The binder covers a mostly helical surface on a DUF222 domain-containing protein from an unclassified Aeromicrobium. A tryptophan and several aliphatic side chains form a hydrophobic patch there, bordered by charged residues.

Target sequence: MDSAPTIEALRVASRVLDCGSDRDAVKAIQRAQDALDAVKAERLASLQTSRDFELDGASTLSTWVRNELRLSAKEASTLVSAAATCAHLPAVAEAAAAGQIRAAHVATFTYGLKHIGYKVVTDSESWLLDVAKTCEPNELFRVIRALRDAIYPEELDKDWAKGMDKQDIQVNAVPQGFHEPGSRPATSA

Starting design, an 86-residue minibinder: GDDDDDDDDRFYERLLQVLVNLLRKAIARLRESEDDEDPEEREELRRRMRTLYRQIPKLAEDHKDISNPELRKQIKEVTEEYEALQ

Predicted starting complex, target first:
């Protein structure tokens, strides 16, 4: 499970060192980075479940990411949110691990879980994923935003007035059955 | 150029297809769970269905230049299915 994608990501990374042209090397590096992003999200989701971040003295996964990986609060929030999204949306997680979608596509599903709600996103997951496989992340984001506008037309004005600037909500997009100790549930989003 | 217009047609075609699928799925779930113990979920499904029933035809009319007869057929079918449920 967790060893096969990790090993493949490392093999891909190793092969970029032998590329003879810069164009081919940059493409190979991008593929390796996408594979590592998917594996990292999977491992962070496992870490969230096991709570083994506490062995390093952190009270939350986000704190562990900031301290142990020396990442900004924003970077940690993005990684923890991606992990939670992949845990909640197994088909999205599978597609990311297969290289069919990029980390930026996963982030648009994170947005959907927060702004459309878990039930609507899970009900449309397969169709949204088909869109994701055929378009760049910004186009998927546009589809998800329009979906929200179509489903919640009366709420659009309130959200634009109140909270469109709050895009750094940490782990608050995590489903009810998946949240960190000492962190707020998605309902505070 | 009218590349933006073609992209908009494809965009709204995708959006309408997702909305139709959502409405159809909500109708199916409500039919299967008529005696369920979760009245809050059933009420949320009804609200979602009512909103989609209003929004799908409105969006389709705003973008009637979309050439997709199968989508138009599905829109007609799902709106009639909703009406029959009422």
């Amino acid at each position: 499970m967790d060893s096969a994608p990790t090993i493949e990501a490392l093999r891909v990374a190793s092969r970029v060192l032998d590329c003879g042209s810069d164009r081919d090397a940059v493409k190979a590096i991008q593929r390796a980075q996408d594979a590592l992003d998917a594996v990292k999200a999977e491992r962070l989701a496992s870490l969230q479940t096991s709570r083994d971040f506490e062995l390093d003295g952190a009270s939350t996964l986000s704190t562990w990411v900031r301290n142990e990986l020396r990442l900004s609060a924003k970077e940690a929030s993005t990684l923890v949110s991606a992990a939670a999204t992949c845990a909640h949306l197994p088909a999205v997680a599978e597609a990311a691990a297969a290289g069919q979608i990029r980390a930026a596509h996963v982030a648009t599903f994170t947005y959907g879980l927060k702004h459309i709600g878990y039930k609507v996103v899970t009900d449309s997951e397969s169709w949204l994923l088909d869109v994701a496989k055929t378009c760049e992340p910004n186009e998927l984001f546009r589809v998800i935003r329009a979906l929200r506008d179509a489903i919640y037309p009366e709420e659009l004005d309130k959200d634009w007035a109140k909270g469109m600037d709050k895009q750094d909500i940490q782990v608050n997009a995590v489903p009810q059955g998946f949240h960190e100790p000492g962190s707020r549930p998605a309902t505070s989003a | 150029g009218d590349d933006d217009d073609d992209d908009d047609d494809r965009f709204y075609e995708r959006l309408l297809q997702v909305l139709v699928n959502l409405l159809r799925k909500a109708i199916a779930r409500l039919r299967e769970s008529e005696d369920d113990e979760d009245p809050e979920e059933r009420e949320e499904l009804r609200r979602r269905m009512r909103t989609l029933y209003r929004q799908i035809p409105k969006l389709a009319e705003d973008h009637k230049d979309i050439s997709n007869p199968e989508l138009r057929k599905q829109i007609k079918e799902v709106t009639e299915e909703y009406e029959a449920l009422q």

The binder's first helix runs from the target's Glu139 and Arg142, across Val143, Leu147 and Trp127, to Asp123. Its second helix also reaches Asp123 and rests against the target's Ile151.

All effects on binding described here, like the structures behind them, are computed rather than measured. Each mutant is compared with the parent, the best design so far, and a mutation is kept only if it improves on that parent.

## Phe11Glu

Q: In the binder's first helix, Phe11 lies against the target's Arg142, Val143 and Ala146. What does glutamate do here?

A: The predicted effect is strongly negative. Glu11 forms a salt bridge with Arg142, but the binder's Asp8 loses its own. Lost hydrophobic packing and repulsion from the target's nearby Glu139 probably both contribute.

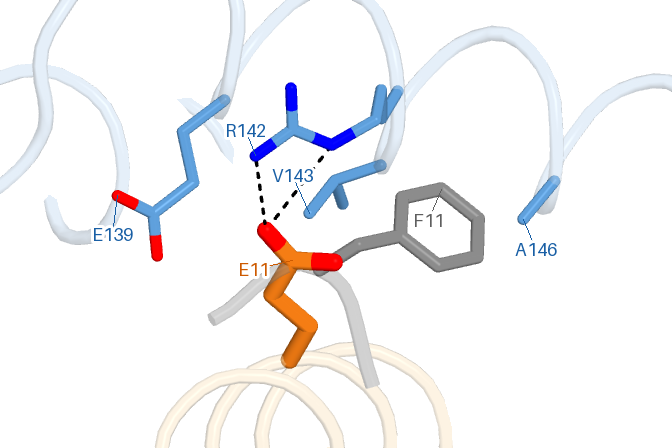
Phe11Glu beside Glu139, Arg142, Val143 and Ala146, with the old side chain gray, the new one orange and target residues blue. Throughout, dashed lines are the polar contacts of just the one model drawn; the text goes by what most predictions agree on, which may be fewer bonds.

## Glu81Asp

Q: Glu81, in the binder's third helix, has no lasting contact with the target. Does shortening it to aspartate matter?

A: Predicted binding is essentially unchanged. Asp81 keeps the charge and also stays out of the interface.

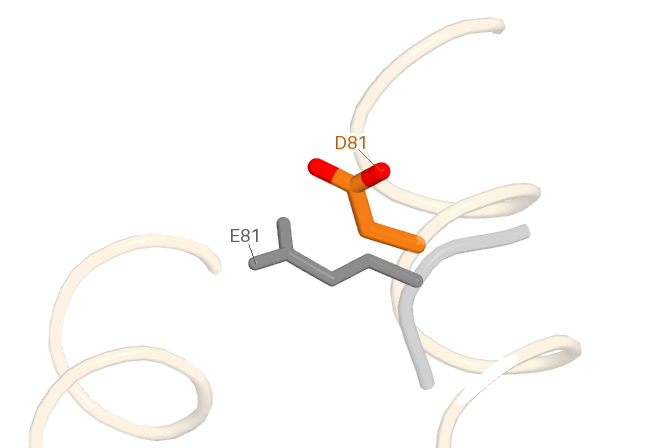
Glu81Asp, with no target residue near enough to show.

## Leu22Ser

Q: Leu22, in the first helix, contacts the target's Asp123 and Trp127. How does a small, polar serine fare?

A: This mutant is predicted to bind more weakly. Ser22 only grazes the target's Ser124, Trp127 and Leu147, and seems too short to replace leucine's packing with anything useful.

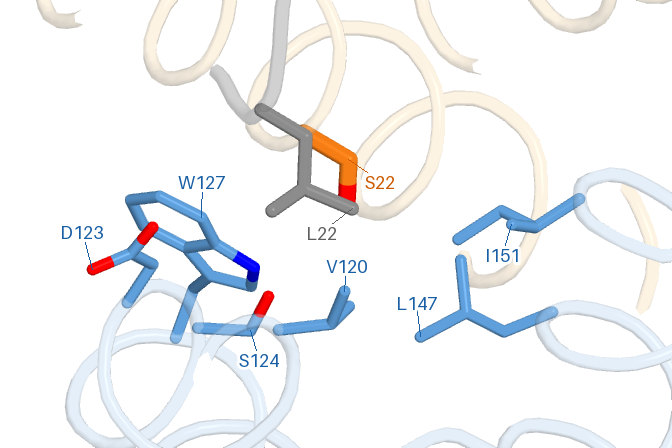
Leu22Ser among target residues including Asp123, Ser124, Trp127 and Leu147.

## Leu22Asn

Q: What if the same leucine, against Asp123 and Trp127, becomes asparagine?

A: The predicted effect is neutral. Asn22 hydrogen-bonds to the target's Ser124 and the backbone of Val120. These bonds, which serine does not make, may offset the lost packing.

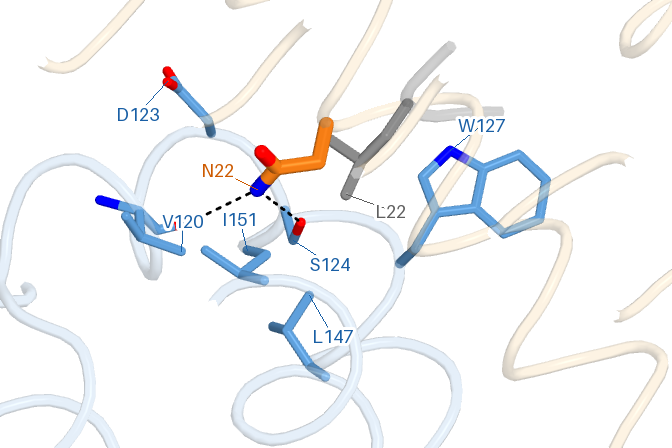
Leu22Asn near the target's Val120, Asp123, Ser124 and Trp127.

## Phe11Gln

Q: Can uncharged glutamine stand in for the binder's Phe11 against Arg142, Val143 and Ala146?

A: The mutant is predicted to bind far more weakly. No reliable bound arrangement emerges, so its contacts cannot be read. Taken with glutamate, this suggests that polarity, even without charge, suits the position poorly.

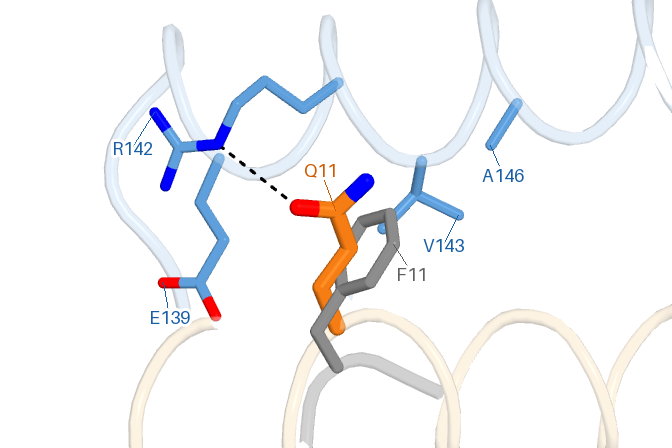
Phe11Gln with the target's Glu139, Arg142, Val143 and Ala146.

## Lys25Arg

Q: Lys25, in the first helix, touches the target's Trp127 and Asp123, giving the latter a salt bridge and a backbone hydrogen bond. What changes with arginine?

A: Predicted binding stays about level. Arg25 keeps the packing and hydrogen bond without the salt bridge, hinting that this particular charge pair is dispensable.

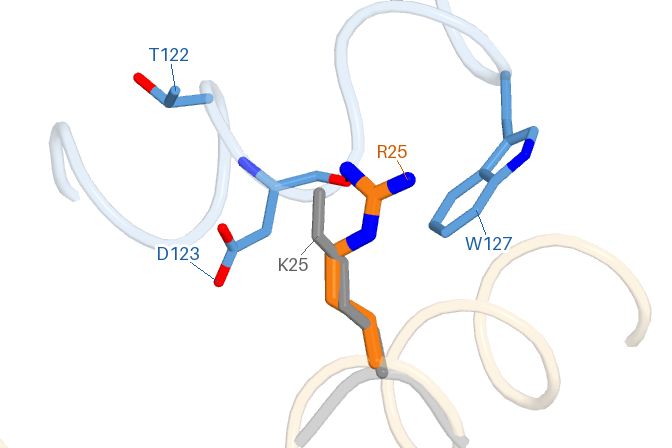
Lys25Arg beside the target's Thr122, Asp123 and Trp127.

## Asn21Gly

Q: Asn21, in the first helix, leans on the target's Trp127. What happens when glycine removes the side chain?

A: The predicted effect is positive, and this mutant becomes the parent. Gly21 hardly meets Trp127, but the binder's Val18 now packs against Trp127 and Leu128, and its Arg14 gains a hydrogen bond to the backbone of the target's Thr134. Lys25 loses its polar bonds to Asp123. Glycine usually destabilizes helices, but here the extra room may let neighbors settle closer.

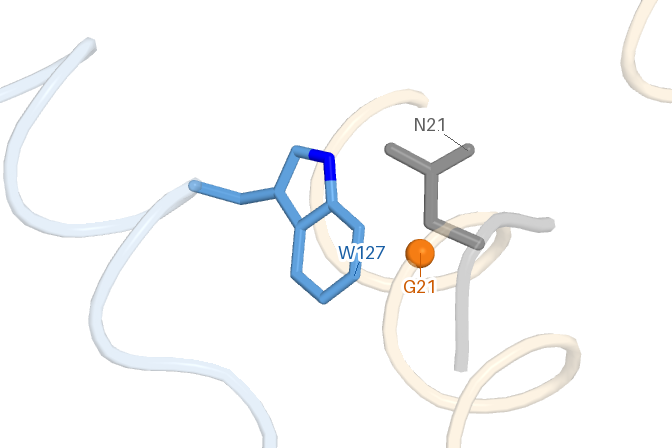
Asn21Gly next to the target's Trp127.

## Gly21His

Q: The parent's Gly21 only brushes Trp127. How does histidine compare?

A: It is predicted to bind more weakly. His21 contacts Trp127 and hydrogen-bonds to the backbone of Asp123, yet the binder's Val18 loses Leu128 and its Arg14 loses the Thr134 backbone. A side chain here may cost more elsewhere than it earns locally.

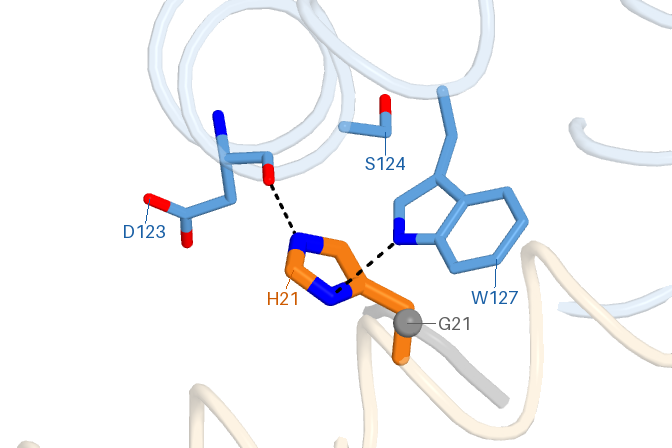
Gly21His with the target's Asp123, Ser124 and Trp127.

## Ala26Lys

Q: Ala26 sits in the first helix without a persistent target contact. What does lysine bring?

A: The predicted effect is large and negative, leaving no dependable model of the complex. Contacts do not explain this, though a long, charged side chain might disturb the binder's own fold.

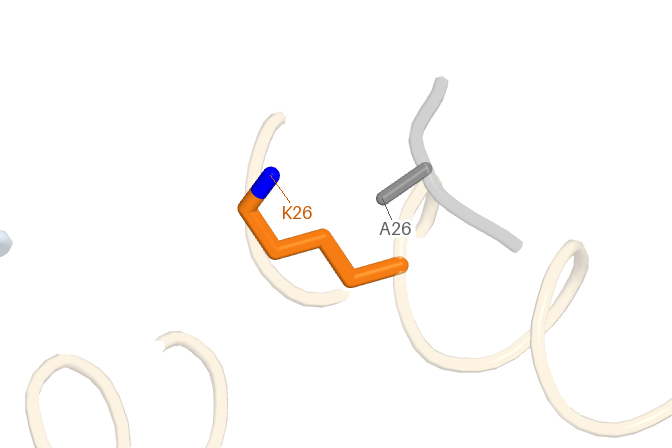
Ala26Lys, with no target residue close enough to draw.

## Arg14Met

Q: Arg14, in the first helix, touches the target's Val131, hydrogen-bonds to Thr134 and pairs with Glu139. What follows a switch to methionine?

A: There is little predicted change. Met14 gives up the polar bonds and lies against Val131 and Val143, so hydrophobic contact appears to compensate.

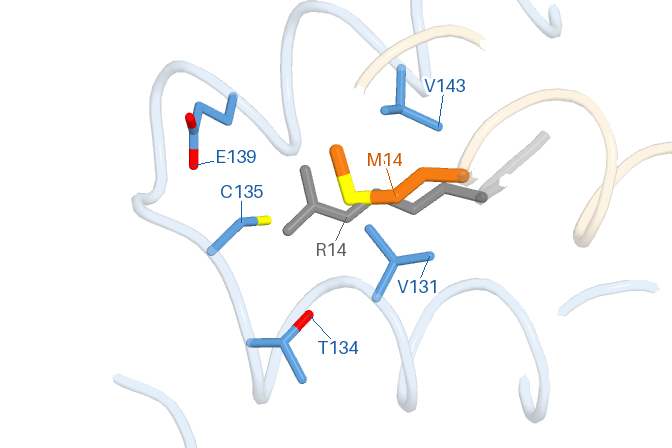
Arg14Met near the target's Val131, Thr134, Glu139 and Val143.

## Leu15Trp

Q: Leu15, in the first helix, rests on the target's Ala146 and Leu147. How does the larger tryptophan do?

A: Much weaker binding is predicted, and the binder has no trustworthy placement. The indole ring is probably too bulky for the space leucine occupies.

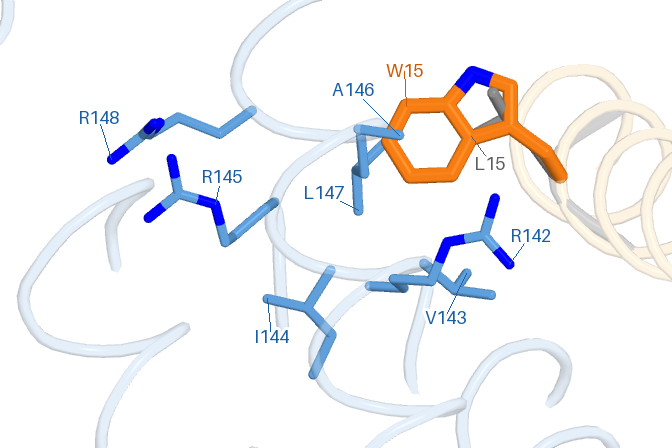
Leu15Trp laid onto the parent's pose, beside target residues Arg142 through Arg148.

## Leu52Tyr

Q: Leu52, in the binder's second helix, contacts the target's Ile151. What is the effect of tyrosine?

A: The predicted effect is negative. Tyr52 still meets Ile151, but first-helix contacts rearrange: Leu19 and Leu22 leave the target's Ala150 and Ile151, respectively, for Leu147. The larger ring may upset how the two helices share this surface.

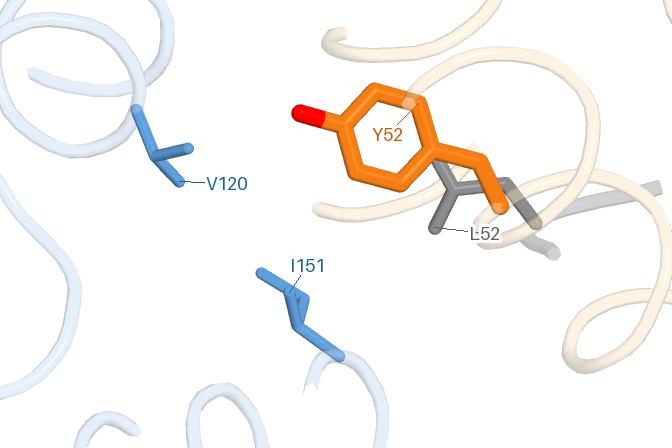
Leu52Tyr with the target's Val120 and Ile151.

## Arg48Tyr

Q: From the second helix, Arg48 forms a salt bridge with the target's Asp123. What if it becomes tyrosine?

A: The mutant is predicted to bind more weakly. Tyr48 reaches the target's Val120, Ile151 and Phe178, but the binder shifts and its Arg14 loses its hydrogen bonds to Thr134. The new packing apparently cannot repay the lost polar contacts.

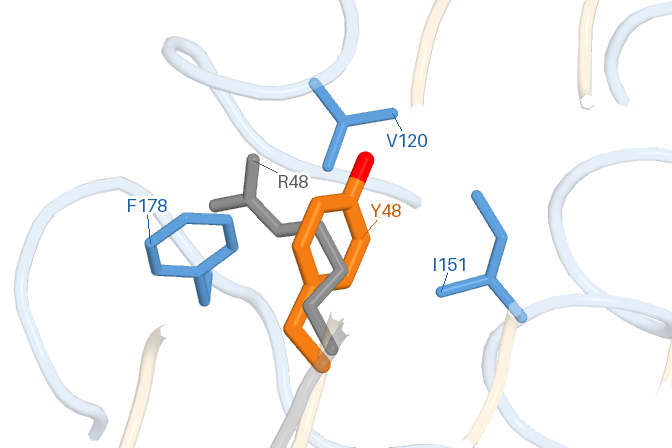
Arg48Tyr near the target's Val120, Ile151 and Phe178, with the parent laid onto the new pose.

## Arg29Tyr

Q: Arg29, in the first helix, also pairs with Asp123 and lies against it. How does tyrosine fare here?

A: Predicted binding weakens. Tyr29 finds no stable partner on the target, so the missing salt bridge is the likely cause.

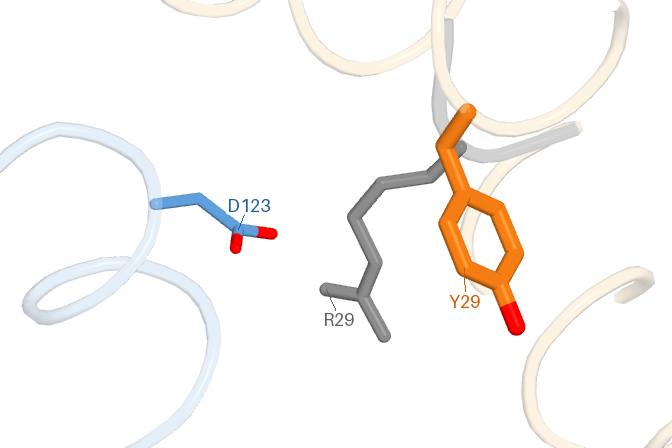
Arg29Tyr beside the target's Asp123.

## Arg48Gln

Q: Can flexible, neutral glutamine replace the binder's Arg48, a salt-bridge partner of Asp123?

A: The predicted effect is negative. Gln48 merely skims the target's Val120 and Tyr152. With two quite different neutral replacements falling short, positive charge seems to matter here.

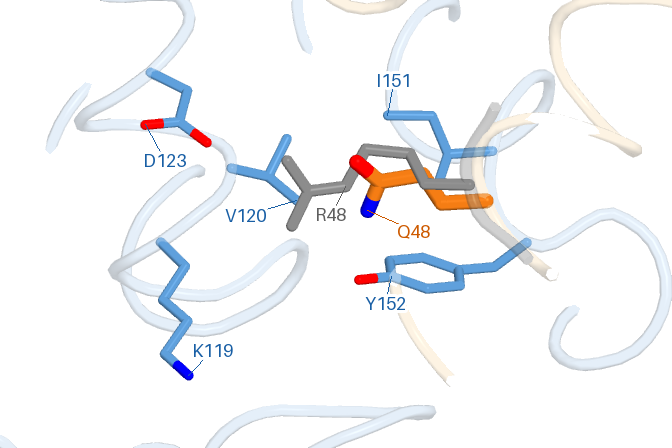
Arg48Gln among target residues including Val120, Asp123 and Tyr152.

## Leu19Ala

Q: Leu19, in the first helix, touches the target's Ala150. What does trimming it to alanine do?

A: The mutant is predicted to bind about as well as the parent. Ala19 scarcely reaches the target's Leu147, and the binder's Leu52 loses Ile151, suggesting that the lost contacts contribute little.

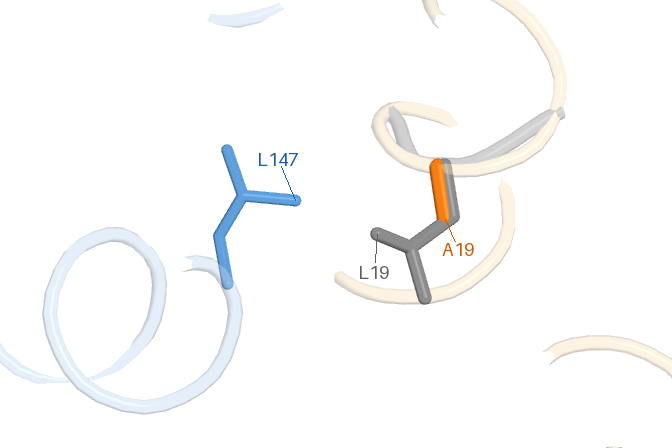
Leu19Ala near the target's Leu147, with the parent laid onto the new pose.

## Phe11Val

Q: The binder's Phe11 still covers Arg142, Val143 and Ala146. How does the smaller valine compare?

A: This mutant is predicted to bind more tightly and becomes the parent. Val11 keeps Arg142 and Val143 as the binder shifts, bringing its Tyr12 onto Ala146 and Arg14 onto Val143, while Leu22 and Arg29 lose some packing. Unlike glutamate and glutamine, valine preserves hydrophobic character, and its compactness may let the helix seat better.

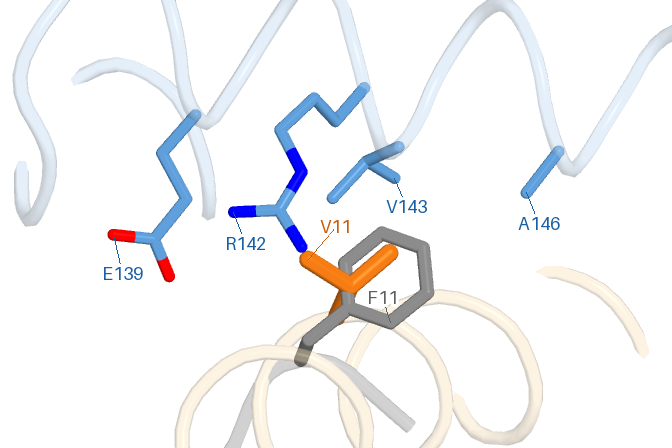
Phe11Val with the target's Glu139, Arg142, Val143 and Ala146.

## What this target wants

The best design carries Asn21Gly+Phe11Val. It is predicted to bind far more tightly than the start, with a confidently modelled interface.

Final sequence: GDDDDDDDDRVYERLLQVLVGLLRKAIARLRESEDDEDPEEREELRRRMRTLYRQIPKLAEDHKDISNPELRKQIKEVTEEYEALQ

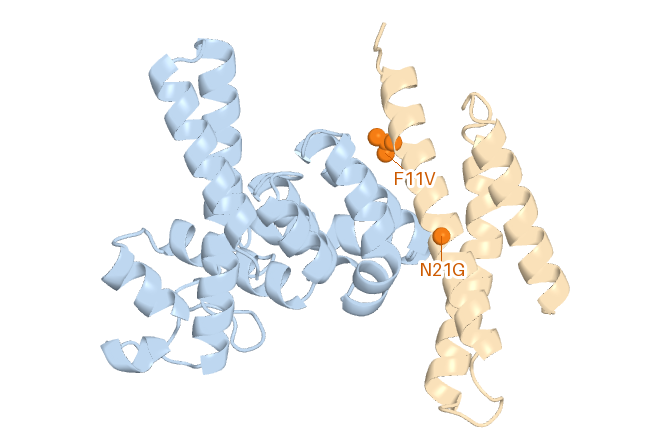
The final complex, with the target pale blue, the binder pale orange and the changed side chains as orange spheres.

The predictions favor a first helix that lies close against the hydrophobic patch. Binder position 11 does best with a compact nonpolar side chain, Leu15 and Val18 cover the target's Leu147 and its neighbors, and glycine at 21 outperforms asparagine and histidine opposite Trp127. They also favor arginines at binder positions 29 and 48, both paired with the target's Asp123.

Other binder positions allow a choice. Arginine or methionine serves at 14, leucine or alanine at 19, leucine or asparagine at 22, and lysine or arginine at 25.

The predictions disfavor polar residues at 11, serine at 22, neutral replacements at 29 or 48, and added bulk in the form of tryptophan at 15, lysine at 26 or tyrosine at 52. Both predicted gains come from smaller side chains, accompanied by new contacts from their neighbors.